The site on this target, a putative regulator of the C1 family from Enterobacteriaceae, poses a problem of mixed chemistry. Hydrophobic side chains lie among charged ones, mostly acidic, across helices and loops. A binder has to cover the greasy surfaces without leaving buried charges or backbone groups short of a partner.

Target sequence: MNLGEYLHHSRITQKDFAEIVGVTQGMVSHVITGRAKLTGGKVLRWCEATGWVVTPHEIDSSTYPNPTDGIPVDYQANTQPTLGVDS

Starting antibody Fv: VH: EVQLVESGGGLVQPGGSLRLSCAASGFLSSIASIHWVRQAPGKGLEWVASISLPLGETYYADSVKGRFTISADTSKNTAYLQMNSLRAEDTAVYYCARPSPRRGEAHAMDYWGQGTLVTVSS VL: DIQMTQSPSSLSASVGDRVTITCRASQSIYSWLAWYQQKPGKAPKLLIYSADNLASGVPSRFSGSRSGTDFTLTISSLQPEDFATYYCQQTLVSPDSRRTFGQGTKVEIK

Folding the sequences together gives this model.
Amino acid sequence: MNLGEYLHHSRITQKDFAEIVGVTQGMVSHVITGRAKLTGGKVLRWCEATGWVVTPHEIDSSTYPNPTDGIPVDYQANTQPTLGVDS
Amino acid sequence: EVQLVESGGGLVQPGGSLRLSCAASGFLSSIASIHWVRQAPGKGLEWVASISLPLGETYYADSVKGRFTISADTSKNTAYLQMNSLRAEDTAVYYCARPSPRRGEAHAMDYWGQGTLVTVSS
Amino acid sequence: DIQMTQSPSSLSASVGDRVTITCRASQSIYSWLAWYQQKPGKAPKLLIYSADNLASGVPSRFSGSRSGTDFTLTISSLQPEDFATYYCQQTLVSPDSRRTFGQGTKVEIK
């Protein structure tokens, strides 16, 4: 689930998410559209804030080219999120 | 089988130090976070500290900030809580806890140890 | 600093009753709230994560809901084994990451 889809499903606005992770709403918008790249460990910080529902690959596929890159090992075997969105 | 076992509790005088250990049954490096939660006798739960293992970042409650240090040694599959400058108010059962290994469940503590008692008394 | 206010602090109910416990956050925590059950001498047990998701192995009589900053744990038909203390916890992962618990609600079987 990409970041835009996660925010929509969770009823979290881009402004709200920006406040959670400590950036501007414009920065969240640019990351979702691919216009900005997060630096340092910030990709992982954003993924952690979503409970790892959003993966590092889904935010920055150039730095995290494989679907499970940067995800805690416990979550790599369970690639499907456990949010009540299936069925 | 996910298991967490705390150890290192005991009786200590005010101003003293104690190090608690939280041994994980699996690989600590696979876990999203480790948390310490304490409960004073007859009182509610109080979150104390956590460490994000992917980020290496640590977080503390205001009541313990500057006195307690959470750490992890992935080679020993053990997290630690170093408690310095102990006060009577730190008397509690200390639990370690971790989230479920299921993605999307990382915000809540699904697995808890049995707890270890720390008593700070003269 | 986010405070979690639980109510009531205690209640008595009969087997089969619908029981509702509420928790209010002092500011928005979105859906990042967990509910725990604790019996005397035991570690807490996770019941609900992310406001309304049932944890694995938890009976379906337990449910959670959210309205703004107000969160509710409901037991649809109270059982004798549900005698315990219940805690909410804000689980917001943010720069201050406090993970604050509510004060607890003791449920006694009448």
């Amino acid at each position: 689930m990409n970041l835009g889809e996660y925010l929509h499903h969770s009823r979290i606005t881009q402004k709200d998410f920006a406040e959670i992770v400590g950036v501007t709403q414009g920065m969240v918008s640019h990351v979702i559209t691919g216009r900005a790249k997060l630096t340092g460990g910030k990709v992982l910080r954003w993924c952690e804030a979503t409970g790892w529902v959003v993966t590092p690959h889904e935010i920055d596929s150039s730095t995290y080219p494989n679907p499970t890159d940067g995800i805690p090992v416990d979550y790599q075997a369970n690639t499907q999120p456990t949010l009540g969105v299936d069925s | 089988e996910v298991q967490l076992v705390e150890s290192g509790g005991g009786l200590v005088q005010p101003g003293g130090s104690l190090r608690l250990s939280c041994a994980a049954s699996g690989f600590l490096s696979s876990i999203a976070s480790i948390h310490w939660v304490r409960q004073a006798p007859g009182k509610g739960l109080e979150w104390v500290a956590s460490i994000s293992l992917p980020l290496g970042e640590t977080y503390y409650a205001d009541s313990v900030k500057g006195r307690f240090t959470i750490s992890a040694d992935t080679s020993k599959n053990t997290a630690y809580l170093q408690m310095n400058s102990l006060r009577a108010e730190d008397t509690a059962v200390y639990y370690c806890a971790r989230p479920s290994p299921r993605r999307g469940e990382a915000h809540a503590m699904d697995y808890w140890g049995q707890g270890t008692l720390v008593t700070v008394s003269s | 600093d986010i405070q979690m206010t639980q109510s009531p602090s205690s209640l008595s109910a009969s087997v089969g009753d619908r029981v509702t416990i509420t928790c209010r956050a002092s500011q928005s925590i979105y859906s990042w709230l967990a509910w725990y059950q604790q019996k005397p001498g035991k570690a807490p047990k996770l019941l609900i994560y992310s406001a309304d998701n049932l944890a694995s192995g938890v009976p379906s009589r337990f449910s959670g809901s959210r309205s703004g900053t107000d969160f509710t744990l409901t037991i649809s038909s109270l059982q004798p084994e549900d005698f315990a203390t219940y805690y909410c916890q804000q689980t917001l992962v943010s720069p201050d990451s406090r993970r604050t618990f509510g004060q607890g609600t003791k449920v006694e079987i009448k």

Binder residues carry H: for the heavy chain or L: for the light chain, and target residues have no prefix. Numbering is sequential along each chain, not by an antibody scheme. All structures and binding outcomes here are computed predictions, not measurements.

## Variant 1

H:P54A + H:G104V + L:S94A alters a proline lying against Trp52 and Pro72, a glycine whose backbone hydrogen-bonds to Gly51, and a serine grazing Ile20. The modelled interaction gets much weaker, and no reliable pose emerges. Valine may distort a turn that glycine allows, though lost proline packing could also matter.

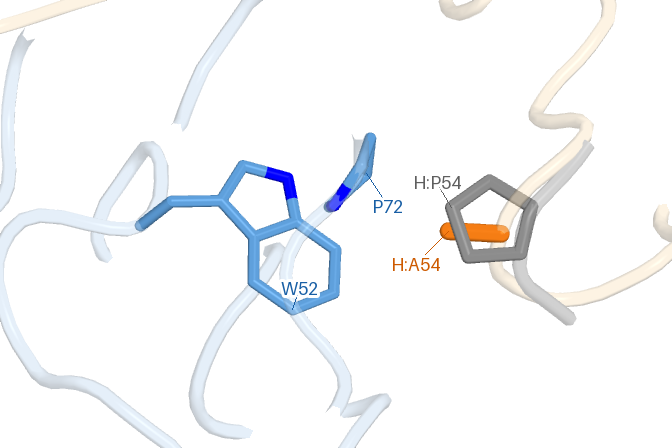
H:P54A is shown with the old side chain in gray, the new one in orange, and target residues Trp52 and Pro72 in blue. Each close-up shows one of several predicted models, with close polar atoms joined by dashes; the discussion ignores those that don't recur across predictions.

## Variant 2

In H:R103T + H:H107Q + L:Y49Q, the outgoing arginine rests on Trp52 and Tyr75 and hydrogen-bonds to the backbone of Trp52 and Thr79. The histidine bonds to the backbone of Glu48, Ala49 and Gly51, while the framework tyrosine skims Thr82. The result is a far weaker modelled interaction, with no dependable placement. Disrupting two sets of CDR-H3 hydrogen bonds is the likely cause.

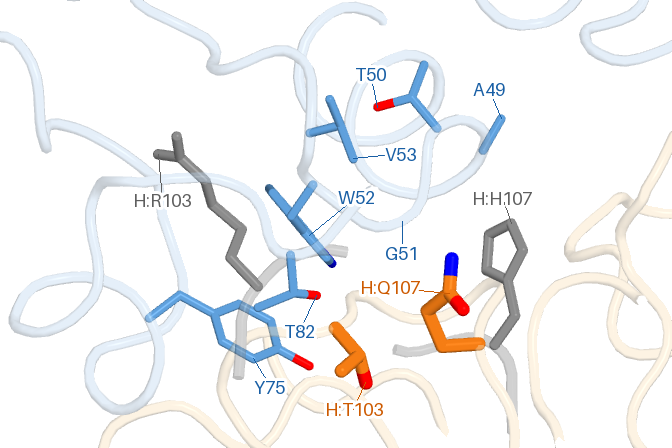
H:R103T + H:H107Q is laid onto the earlier pose, near Ala49, Gly51, Trp52, Tyr75 and Thr82.

## Variant 3

H:I31E + H:E105G + L:W32D replaces an isoleucine brushing Asp74, a glutamate hydrogen-bonded to Thr82, and a tryptophan loosely touching Tyr6, Ile12, Ile20, Ala49 and Thr50. The modelled interaction weakens sharply and the pose becomes uncertain. The new carboxylates probably sit poorly beside Asp74 and a largely nonpolar patch.

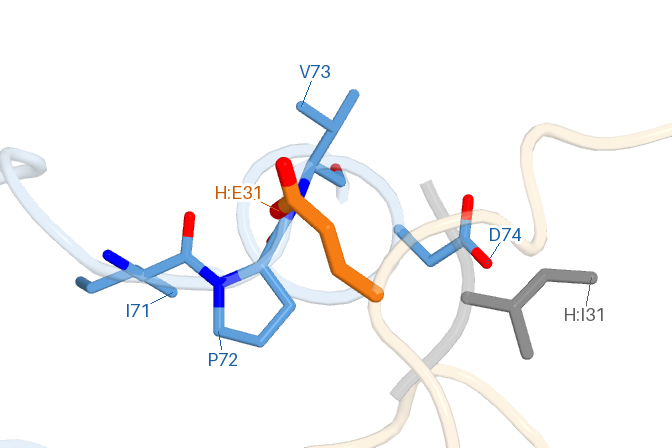
H:I31E appears beside Ile71, Pro72, Val73 and Asp74.

## Variant 4

H:S30F + H:S52Y + L:Y30V changes a serine against Val73 and Asp74, another hydrogen-bonded to Glu48, and a tyrosine covering Ile12, Asp16 and Ile20. A much weaker modelled interaction follows, without a trustworthy pose. The new rings may crowd the interface, while valine may reach too little of it.

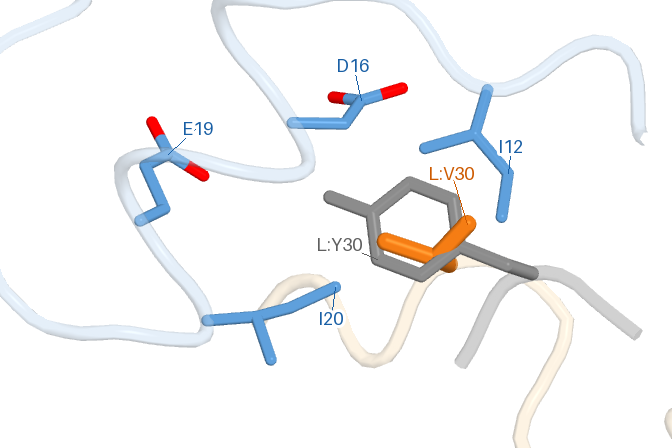
L:Y30V faces Ile12, Asp16, Glu19 and Ile20.

## Variant 5

H:L55Y + H:S100D replaces a leucine resting on Leu44, Arg45 and Glu48 and a serine whose backbone bonds to Tyr75. The modelled interaction becomes far weaker, and the binder cannot be placed reliably. Bulk against the helix or an extra acid near Asp74 could be responsible.

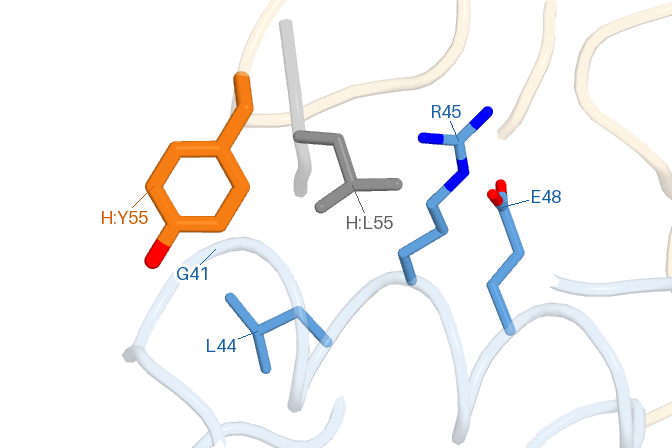
H:L55Y is drawn with Gly41, Leu44, Arg45 and Glu48.

## Variant 6

H:L55S + H:P101G + L:Y30L changes that same leucine, a proline against Asp74, and the tyrosine over Ile12, Asp16 and Ile20. The modelled interaction is essentially unchanged, so the starting design remains the incumbent. H:Ser55 retains only Leu44, H:Gly101 makes glancing contacts, and L:Leu30 keeps all the tyrosine's partners. This suggests that a sizeable aliphatic side chain can substitute for the ring.

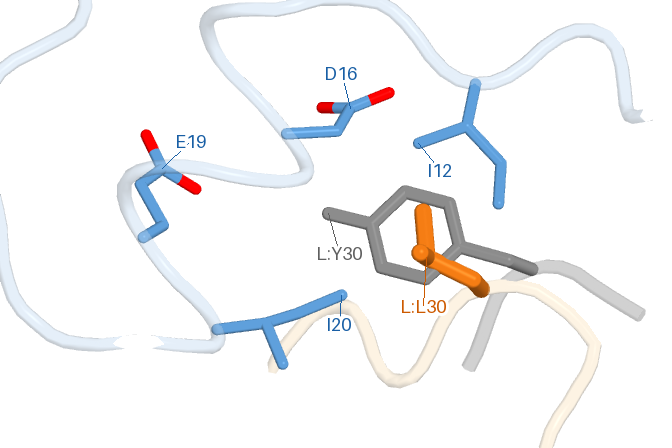
L:Y30L lies opposite Ile12, Asp16, Glu19 and Ile20.

## Variant 7

H:E105R + H:D110A + L:Y30G reverses the charge touching Thr82, removes an aspartate with no stable target contact, and strips the ring from Ile12, Asp16 and Ile20. This greatly weakens the modelled interaction and leaves no credible pose. Lost hydrophobic cover is a plausible cause, as is a reshaped CDR-H3.

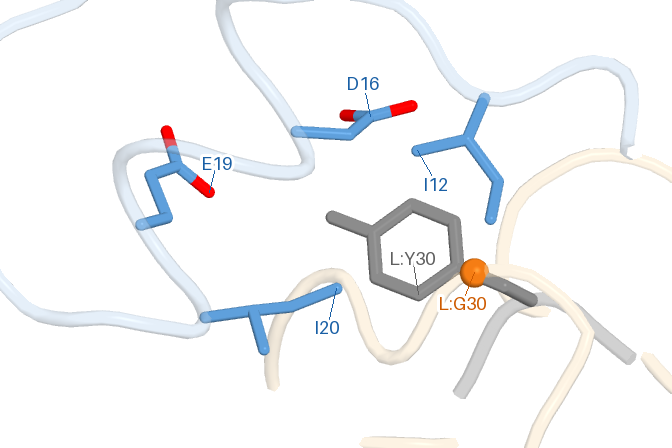
L:Y30G is shown near Ile12, Asp16, Glu19 and Ile20.

## Variant 8

H:I31Y + H:A32L + H:L55R enlarges the isoleucine near Asp74, an alanine against Pro72 and Tyr75, and the leucine on Leu44, Arg45 and Glu48. The modelled interaction is much weaker, with the pose unresolved. One possibility is that leucine overfills the alanine's space.

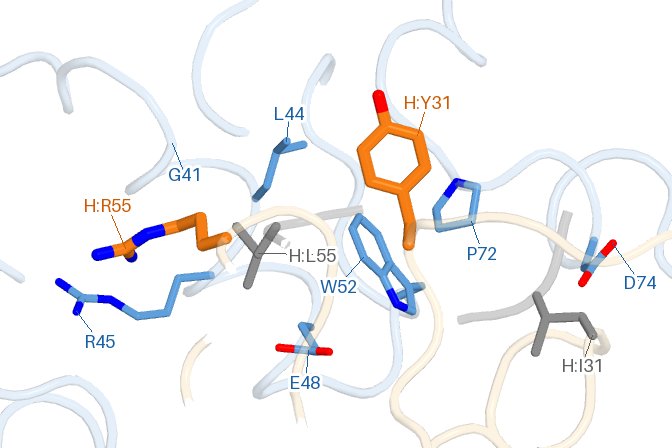
H:L55R + H:I31Y appears with Leu44, Arg45, Glu48, Trp52, Pro72 and Asp74.

## Variant 9

H:P54Y + H:A106L + L:Y30S replaces the proline on Trp52 and Pro72, an alanine on Gly51 and Tyr75, and the tyrosine on Ile12, Asp16 and Ile20. The modelled interaction gets weaker and the pose shifts. H:Tyr54 adds a hydrogen bond to the Gly70 backbone, but H:Leu106 loses Tyr75, L:Ser30 touches only Ser10, and H:His107 loses its bond to Glu48. These losses appear to outweigh the gain.

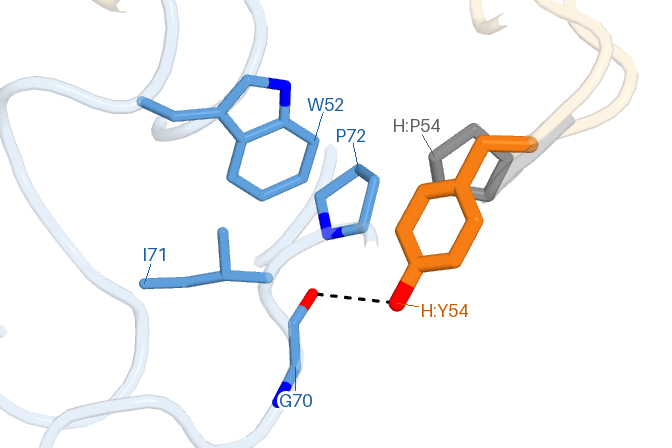
H:P54Y sits beside Trp52, Gly70, Ile71 and Pro72.

## Variant 10

H:A32P + H:P101R + L:S94T changes the alanine on Pro72 and Tyr75, the proline on Asp74, and the serine grazing Ile20. The modelled interaction gets stronger, making this the incumbent. H:Pro32 keeps the alanine's contacts, H:Arg101 forms a salt bridge with Asp74, and L:Thr94 settles against Ile20. Charge pairing and threonine's extra methyl probably help, although their contributions cannot be separated.

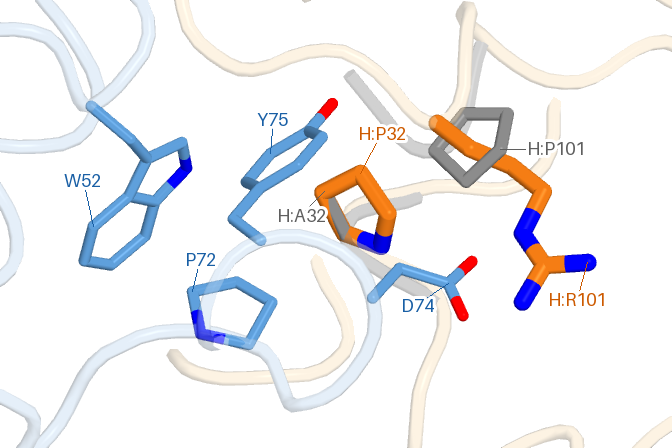
H:A32P + H:P101R is drawn with Trp52, Pro72, Asp74 and Tyr75.

## Variant 11

H:I31L + H:L55R + L:T94S alters the isoleucine near Asp74, the leucine on Leu44 and Arg45, and the new threonine on Ile20. Against the incumbent, the modelled interaction is weaker. H:Arg55 gains a salt bridge with Glu48, but the one between H:Glu57 and Arg45 disappears, and both L:Ser94 and L:Trp32 ease away from Ile20. Trading one charge pair for another apparently does not repay the lost packing.

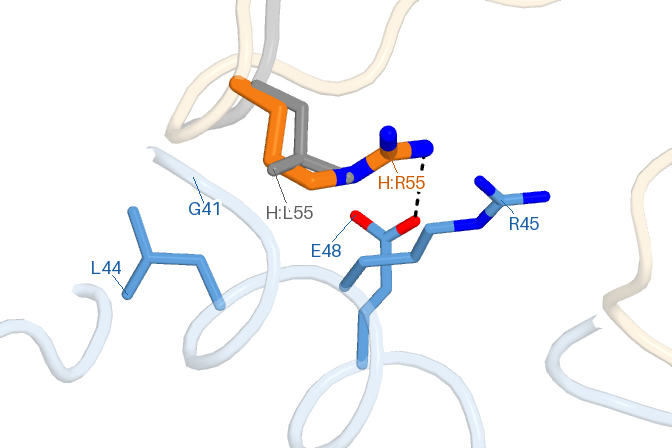
H:L55R faces Gly41, Leu44, Arg45 and Glu48.

## Variant 12

H:S30H + H:R101Y + L:T94W puts rings in place of the serine along Val73 and Asp74, the arginine paired with Asp74, and the threonine on Ile20. The modelled interaction weakens greatly. Each new residue still meets the same partners, but the salt bridge is gone and the pose moves, parting H:Pro32 from Pro72 and L:Tyr30 from Ile20. Added bulk may force that shift.

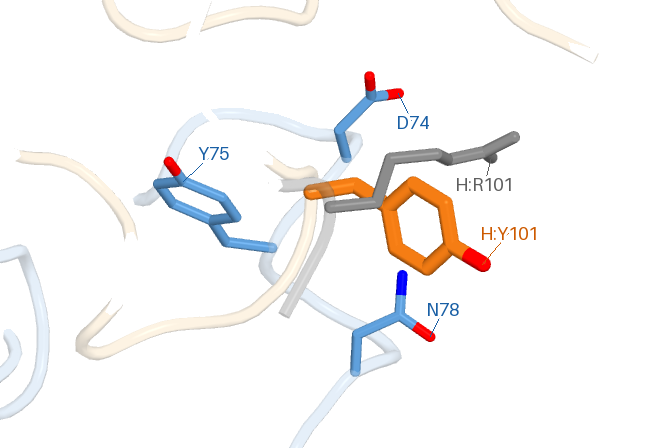
H:R101Y is shown with Asp74, Tyr75 and Asn78.

## Variant 13

H:I34L + H:E105T changes residues in CDR-H1 and CDR-H3 that make no lasting target contact in the incumbent. A stronger modelled interaction results, and both mutations are carried forward. Neither new residue contacts the target steadily, though H:Ser30 gains a backbone bond to Val73, L:Trp32 meets Thr50, and H:Ala106 loses its packing. The contacts do not clearly explain the gain.

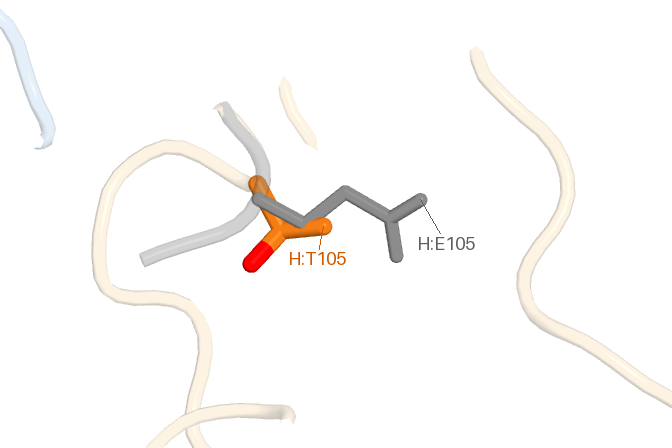
H:E105T is shown with no target residue close enough to draw.

## Variant 14

H:P32L + H:R101H + L:W32Y replaces the proline on Pro72 and Tyr75, the arginine paired with Asp74, and the tryptophan now on Ala49, Thr50 and Gly51. The modelled interaction turns far weaker, with no convincing pose. As in variant 8, H:Leu32 may be too large, and a mostly neutral histidine would be a poor charge partner for Asp74.

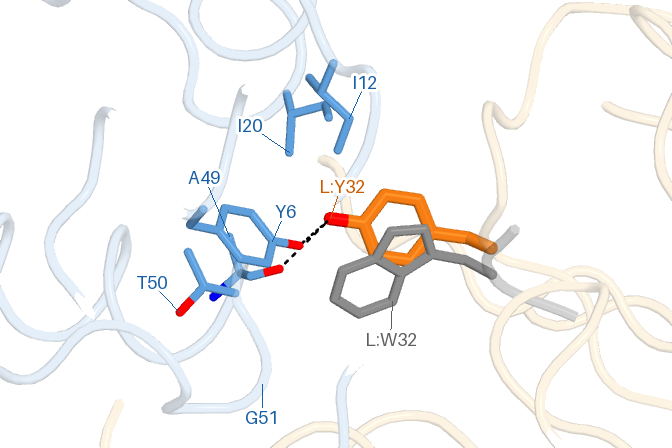
L:W32Y appears among Tyr6, Ile12, Ile20, Ala49, Thr50 and Gly51.

## Variant 15

H:G56D + H:S100G + H:R102S changes a CDR-H2 glycine without stable target contact and two CDR-H3 residues that skim Tyr75. The modelled interaction strengthens, and this variant becomes the incumbent. H:Gly100 bonds through its backbone to Tyr75, H:Arg103 gains a bond to that residue's backbone, and H:Ala106 returns to Gly51 and Tyr75. H:Asp56 and H:Ser102 make little or no contact. Smaller side chains may let CDR-H3 fit better around Tyr75.

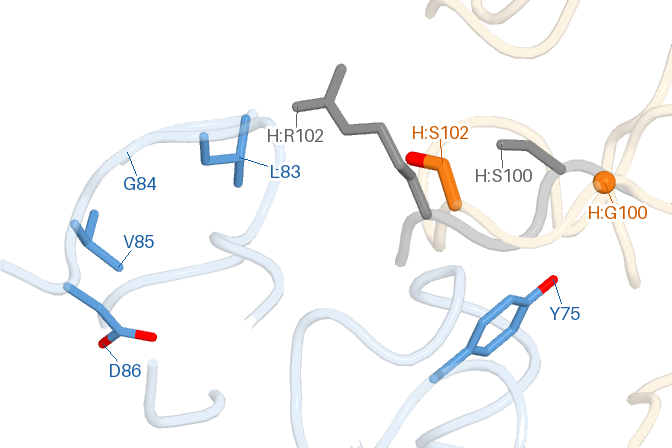
H:R102S + H:S100G is drawn with Tyr75 and Leu83 through Asp86.

## Variant 16

H:S30N + H:G100L + L:Y30V replaces the serine bonded to the backbone of Val73 and Asp74, the glycine bonded to Tyr75, and the tyrosine on Ile12, Asp16 and Ile20. The modelled interaction gets weaker, so the incumbent stands. Those backbone bonds survive, but L:Val30 reaches only Ile12, H:Arg103 loses its Tyr75 bond, and H:Ala106 loses its packing. Reduced cover and a disturbed CDR-H3 may both contribute.

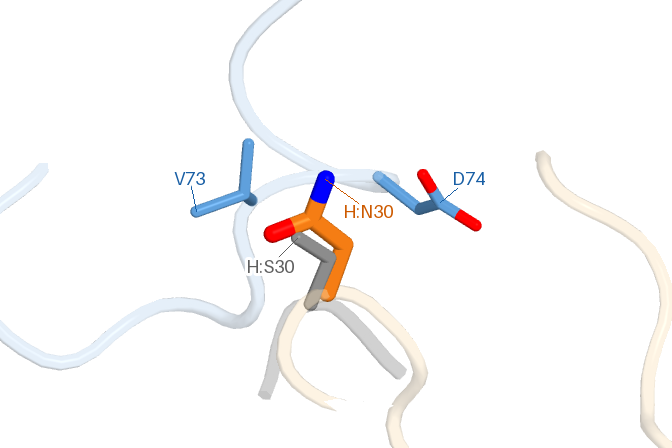
H:S30N lies beside Val73 and Asp74.

## The resulting design

The best design is variant 15, which carries H:A32P + H:I34L + H:G56D + H:S100G + H:P101R + H:R102S + H:E105T + L:S94T. Its modelled interaction is far stronger than the starting design's, and its interface is predicted with confidence.

Final sequence: VH: EVQLVESGGGLVQPGGSLRLSCAASGFLSSIPSLHWVRQAPGKGLEWVASISLPLDETYYADSVKGRFTISADTSKNTAYLQMNSLRAEDTAVYYCARPGRSRGTAHAMDYWGQGTLVTVSS VL: DIQMTQSPSSLSASVGDRVTITCRASQSIYSWLAWYQQKPGKAPKLLIYSADNLASGVPSRFSGSRSGTDFTLTISSLQPEDFATYYCQQTLVTPDSRRTFGQGTKVEIK

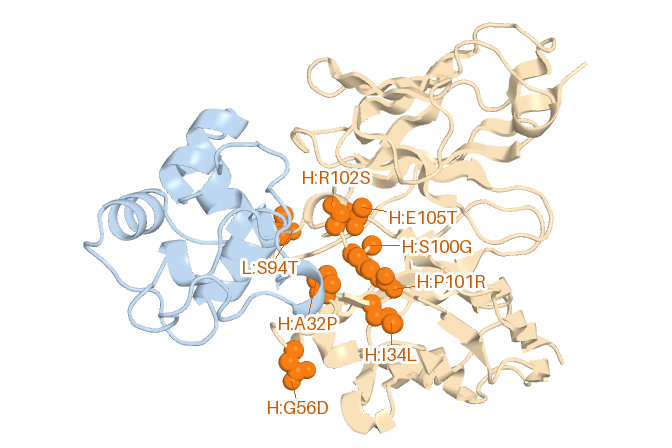
The final complex has the target in pale blue and the binder in pale orange, with side chains that differ from the start as orange spheres.

## What the target wants

Because mutations always come in groups here, preferences at single positions are inferences. Along Pro72 to Tyr75, the predictions favor compact residues and backbone hydrogen bonds, supplied by H:Ser30, H:Pro32, H:Gly100 and H:Ala106. They also favor positive charge near Asp74. H:Arg98 pairs with it in both the starting and final models, whereas the H:Arg101 salt bridge appears only in intermediate ones.

From Leu44 to Trp52, the favored design keeps H:Arg103 and H:His107 as hydrogen-bond partners for the target backbone. H:Ser52 bonds to Glu48 and H:Glu57 pairs with Arg45, while H:Pro54, H:Leu55 and L:Trp32 provide packing. Over Ile12 and Ile20, the predictions favor hydrophobic cover from tyrosine or leucine at L:30, supported by L:Leu92 and L:Thr94.

They disfavor combinations that put short side chains at L:30, leucine at H:32, arginine or tyrosine at H:55, aromatic rings at H:101, or new acids near Asp74. An added hydrogen bond or salt bridge is not expected to help when the surrounding packing is lost.